# A nanobody against Spiroplasma RNA polymerase subunit delta

The starting design is a nanobody that rests its CDR2 and CDR3 loops on a helical face of Spiroplasma DNA-directed RNA polymerase subunit delta. All structures and binding effects described here are inferred by computation, not observed.

Target sequence, possibly a single domain: MQNETLIEIAYSFLCKKEKSSFNEIWTHVKKQCNISKENEEKFAGELYTGMILNANFFLKNDKFWYKRSEVSLEEIKEQLTRVEIPSNKEDE

Starting nanobody: QVQLQESGGGLVQAGGSLRLSCAASERIDSLFGVGWFRQGPGKEREFAAAINVLLDTIYYADSVKGRFTISRDNDKNTVYLQMNSLKPDDTAVYYCAAIPRGRGYSTRNEKDYDYWGQGTQVTVSS

Numbering runs sequentially along each chain, without an antibody scheme. The binder's N52 and T107 hydrogen-bond to the target's E41, with F32 and Y59 packed against it. Y59 also bonds to the target's E40, and the G102 backbone to its T49. The binder's L54 covers the target's F22, A44 and Y48, while L55 lies against its W26, E40, E41 and A44. In CDR1, R27 sits near a like charge, the target's K63.

Each variant is compared with the parent sequence, the best design so far.

## The loops around E41

The variant combining G104S, S106T and R108L comes out far behind in the prediction. The original residues only graze the target around E41, yet no reliable pose remains. Such light contacts explain little, though replacing a glycine may restrict the shape of CDR3.

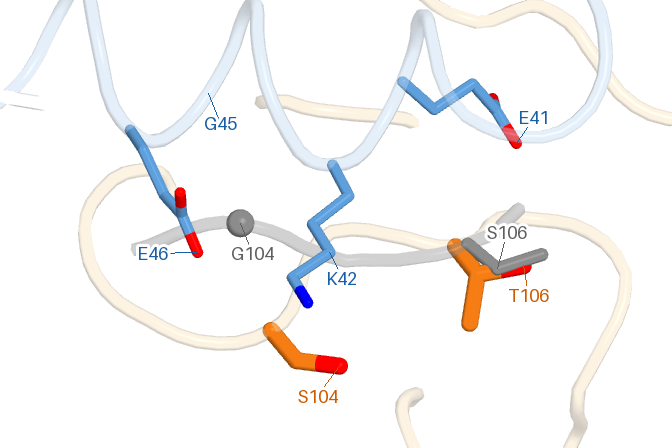
G104S and S106T laid onto the parent's pose near target E41, K42, G45 and E46, with old side chains gray, new ones orange and target residues blue. These views use one predicted model apiece and draw its polar contacts as dashes; the text follows the consensus of the predictions, so the two can differ.

With F32Y and L54I, predicted affinity falls sharply. Residue 32 moves from the target's E41 to its Y48, and isoleucine keeps the F22 and Y48 contacts but misses A44. The pose shifts, costing the hydrogen bonds to the target's E40 and T49. Either the added hydroxyl or the altered branching could upset the fit.

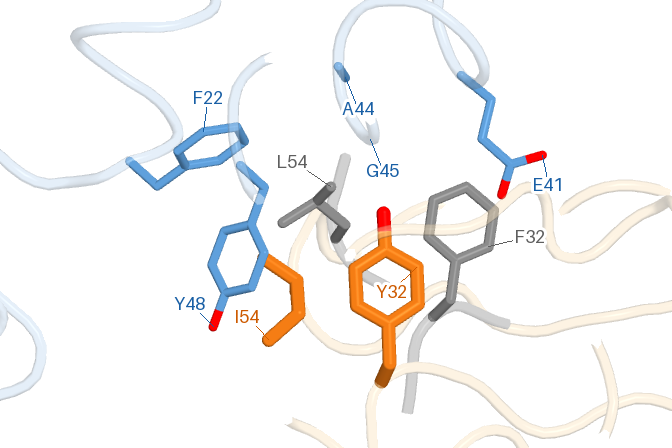
L54I and F32Y with target F22, E41, A44 and Y48.

N52V with G102T gives a much poorer predicted binder, with no dependable placement. Valine cannot replace the asparagine's hydrogen bond to the target's E41, and threonine may crowd the backbone that bonded to its T49.

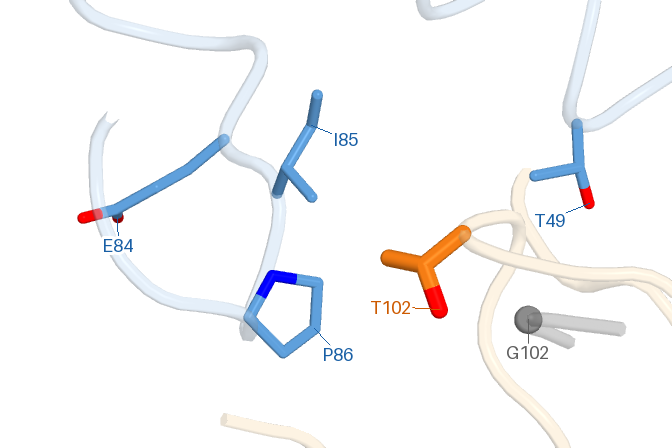
G102T with target T49, E84, I85 and P86.

The pair S106T and R108Y is computed to be unfavorable. Residue 106 still brushes the target's E41, as does the new tyrosine, which no longer reaches K37 or E38. The binder's R27 leaves the like-charged K63, but Y59 loses its bond to E40. Giving up a positive charge beside glutamates may also cost something.

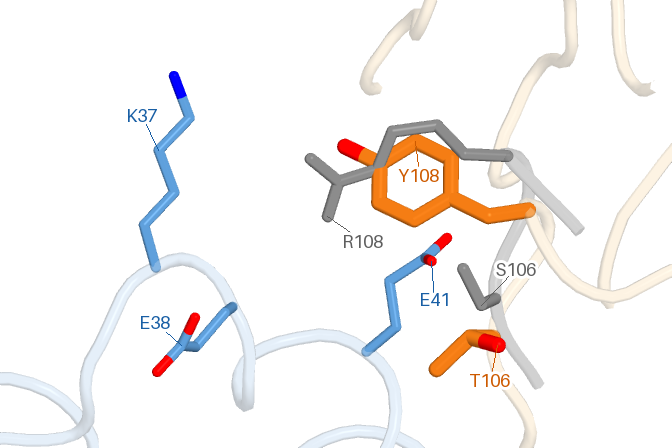
R108Y and S106T with target K37, E38 and E41.

## The surface around Y48

A variant carrying L54E and T57L is predicted to bind far more weakly. T57 only skims the target's E40, whereas L54 covers its F22, A44 and Y48. A carboxylate suits that nonpolar patch poorly, which could explain why no convincing pose is found.

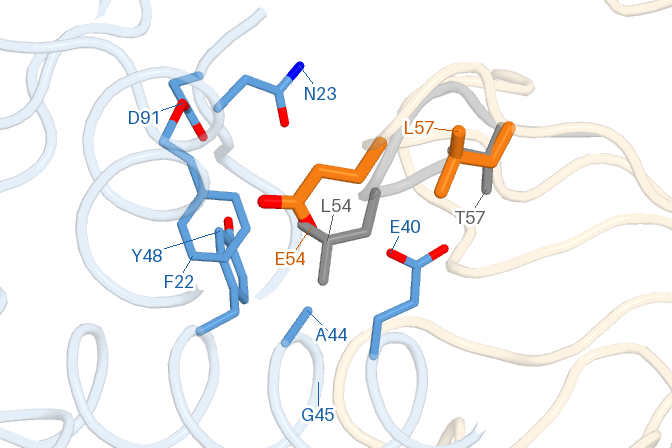
L54E and T57L laid onto the parent's pose near target F22, E40, A44 and Y48.

Predicted affinity drops steeply with D29R, N52Y and G102Q, and the binding mode becomes uncertain. D29 has no lasting contact in the parent. The other changes put bulkier residues where the binder hydrogen-bonds to the target's E41 and T49, possibly more than those sites can hold.

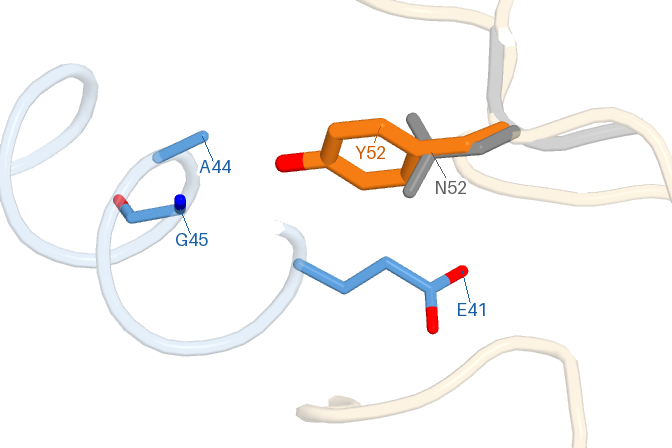
N52Y with target E41, A44 and G45.

Together, I28T, R101L and S106G come out ahead in the prediction. Where arginine only brushed the target's Y48, leucine packs against it, a natural partner for an aromatic ring. Residue 28 stays clear of the target, and residue 106 still grazes E41. The binder's Y105 gains packing on the target's E46, and R27 moves away from its K63. The credit cannot be divided, and all three changes enter the parent sequence.

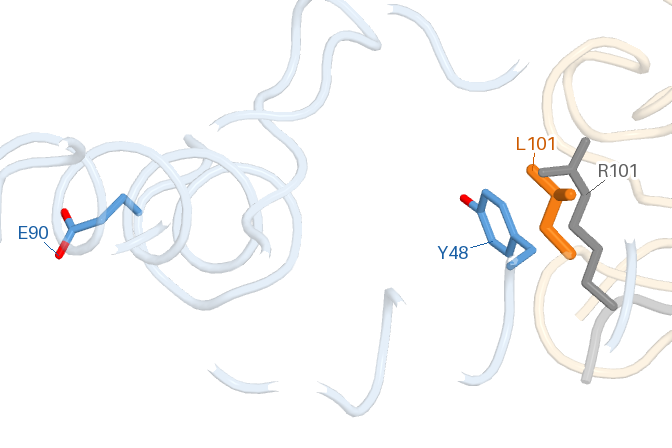
R101L with target Y48 and E90.

Adding F32L, Y105I and G106F makes a far poorer predicted binder that has no settled pose. In this parent, F32 and Y105 lie on the target's G45, and Y105 also contacts its E46 and bonds backbone to backbone with K42. Flat rings suit the exposed backbone of a helical glycine, and branched side chains may cover it less well. Phenylalanine at 106 also adds bulk near the target's E41.

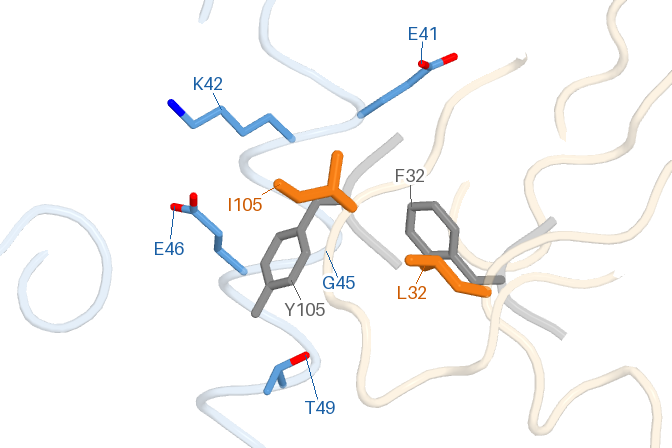
Y105I and F32L with target E41, K42, G45, E46 and T49.

Y59L plus L101N is computed to be strongly unfavorable, leaving no trustworthy pose. The binder gives up the ring lying against the target's E41 and the leucine against its Y48. Both replacements offer less nonpolar surface, so either could contribute.

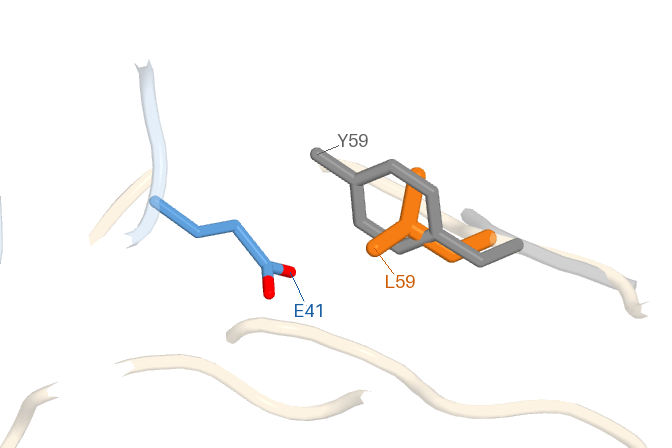
Y59L with target E41.

## CDR3 and its neighbors

Predicted affinity rises with I99V and N109D. Neither position touches the target consistently before or after, so the contacts do not explain the gain; an effect on the loop's own shape is possible. Both changes join the parent sequence.

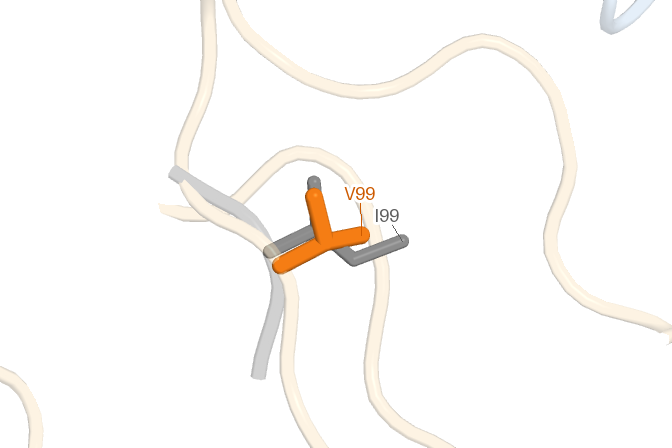
I99V, with no target residue close enough to draw.

Y59V with G104F falls far behind in the prediction, and its placement is unresolved. In this parent, Y59 bonds to the target's E40 and leans on E41, and valine is too short and nonpolar to do the same. G104 passes close to the target's G45, where a ring may be hard to accommodate.

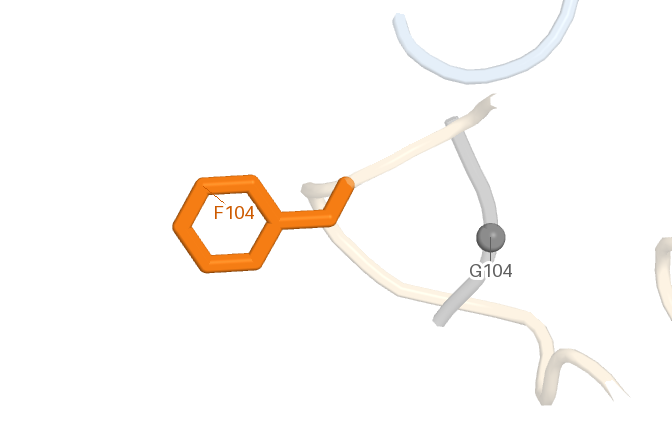
G104F laid onto the parent's pose, with no target residue close enough to draw.

The combination of L54A, G102K and R108I is predicted to bind much more weakly, with no credible pose. Alanine offers little cover for the target's F22, A44 and Y48, and lysine adds a long side chain at the T49 contact. Isoleucine cannot make the salt bridge that R108 now forms with the target's E41.

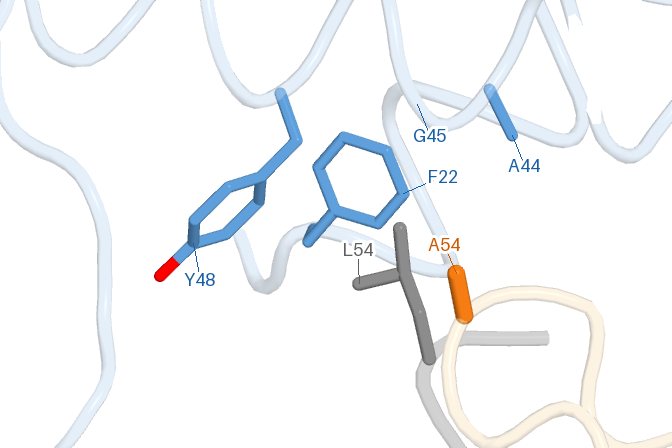
L54A laid onto the parent's pose near target F22, A44, G45 and Y48.

G106S and T107A bring a large fall in predicted affinity and leave the pose in doubt. T107 holds the target's E41 through packing and both backbone and side-chain hydrogen bonds, and alanine lacks the hydroxyl. Serine at 106 is compatible with the starting pose, so T107A is the likelier cause, though it is not tested alone.

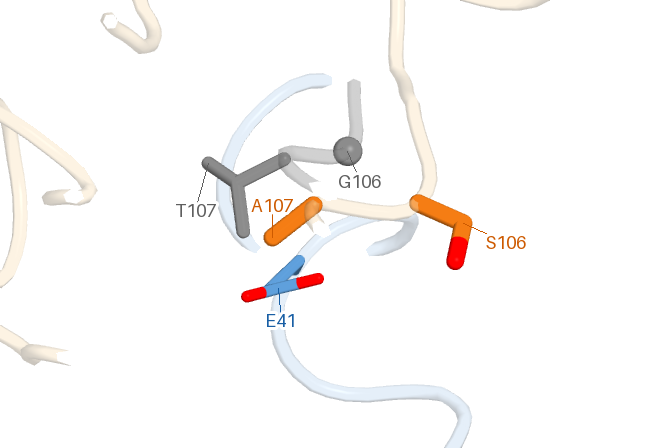
T107A and G106S with target E41.

The variant with F32R, G104H and T107L is a much poorer predicted binder and finds no clear seat on the target. It replaces the ring on the target's G45 with a charge, enlarges the glycine beside it, and removes the hydroxyl that bonds to E41. Any of these could be responsible.

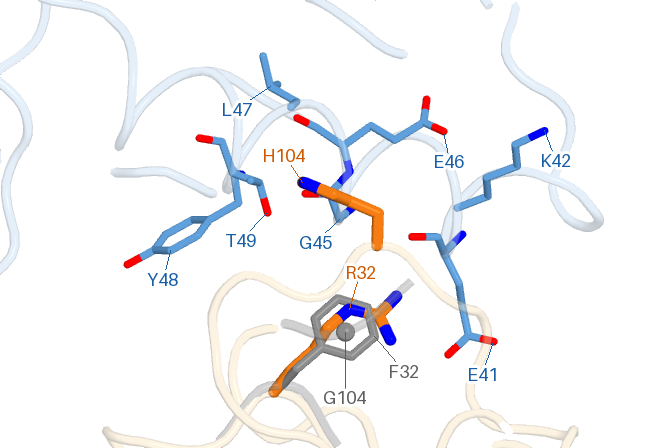
F32R and G104H laid onto the parent's pose near target E41, G45, Y48 and T49.

## CDR2 near W26

With L55I and G102S, predicted affinity is essentially unchanged. Isoleucine keeps the target's W26, E40 and E41 but loses A44, and serine drops the backbone bond to T49. The binder's F32 moves from the target's G45 to E41, and Y59 picks up its K37, perhaps compensating. The T49 bond is apparently dispensable here, and the parent sequence stays.

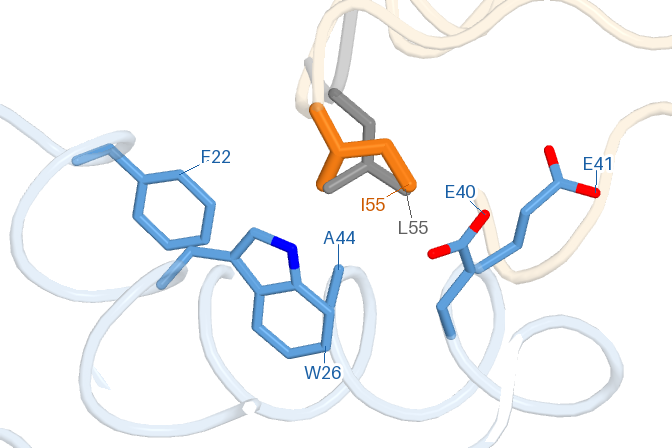
L55I with target F22, W26, E40, E41 and A44.

V53F with Y113M is predicted to bind more tightly. Neither position has a persistent target contact before or after. The binder's F32 gains packing on the target's E41, while N52 loses its packing there but keeps the hydrogen bond. This small rearrangement does not clearly explain the gain. Both changes are carried forward.

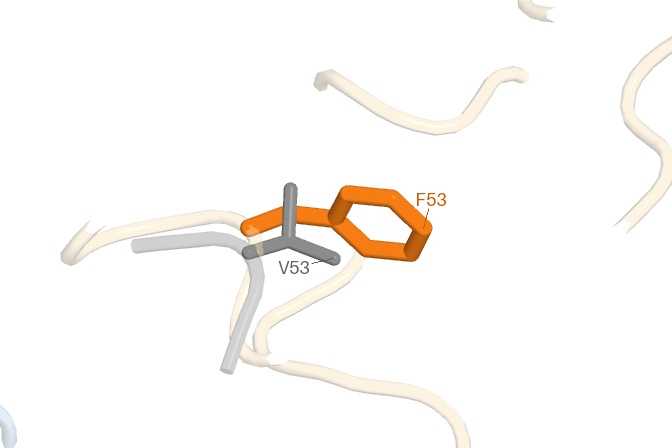
V53F, with no target residue close enough to draw.

## The whole interface

The best design carries I28T, V53F, I99V, R101L, S106G, N109D and Y113M. It comes out far ahead of the start in the prediction, with a confidently modelled interface.

Final nanobody: QVQLQESGGGLVQAGGSLRLSCAASERTDSLFGVGWFRQGPGKEREFAAAINFLLDTIYYADSVKGRFTISRDNDKNTVYLQMNSLKPDDTAVYYCAAVPLGRGYGTRDEKDMDYWGQGTQVTVSS

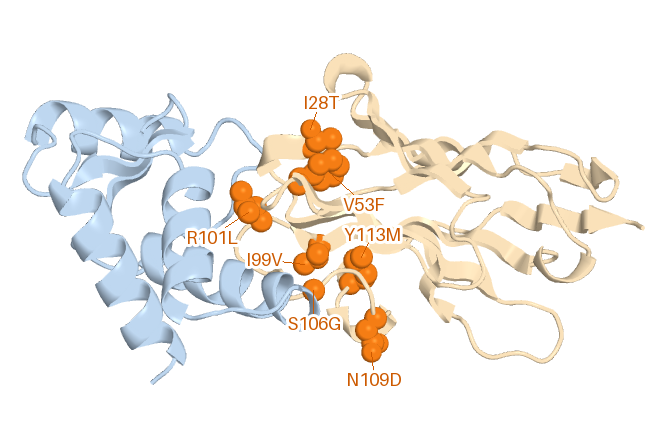
The final complex, with the target pale blue, the binder pale orange and side chains that differ from the start as orange spheres.

The predictions favor a binder that surrounds the target's E41, with hydrogen bonds from N52 and T107, a salt bridge from R108, and the rings of F32 and Y59 alongside. Y59 also supplies a hydroxyl for the target's E40, and D29 a negative charge for its K63.

The nonpolar surface calls for aliphatic side chains: L54 on the target's F22, A44 and Y48, L101 on Y48, and leucine or isoleucine at 55 against W26. Aromatic F32 and Y105 cover the target's G45, with Y105 also bonding to its T49 and K42 backbone.

The predictions favor small residues at binder positions 102, 104 and 106. They argue against adding bulk there, removing the polar partners of E41, or shortening or charging L54, although these changes are only tested in combination. Positions outside the contact surface also deserve attention, since some predicted gains come entirely from changes there.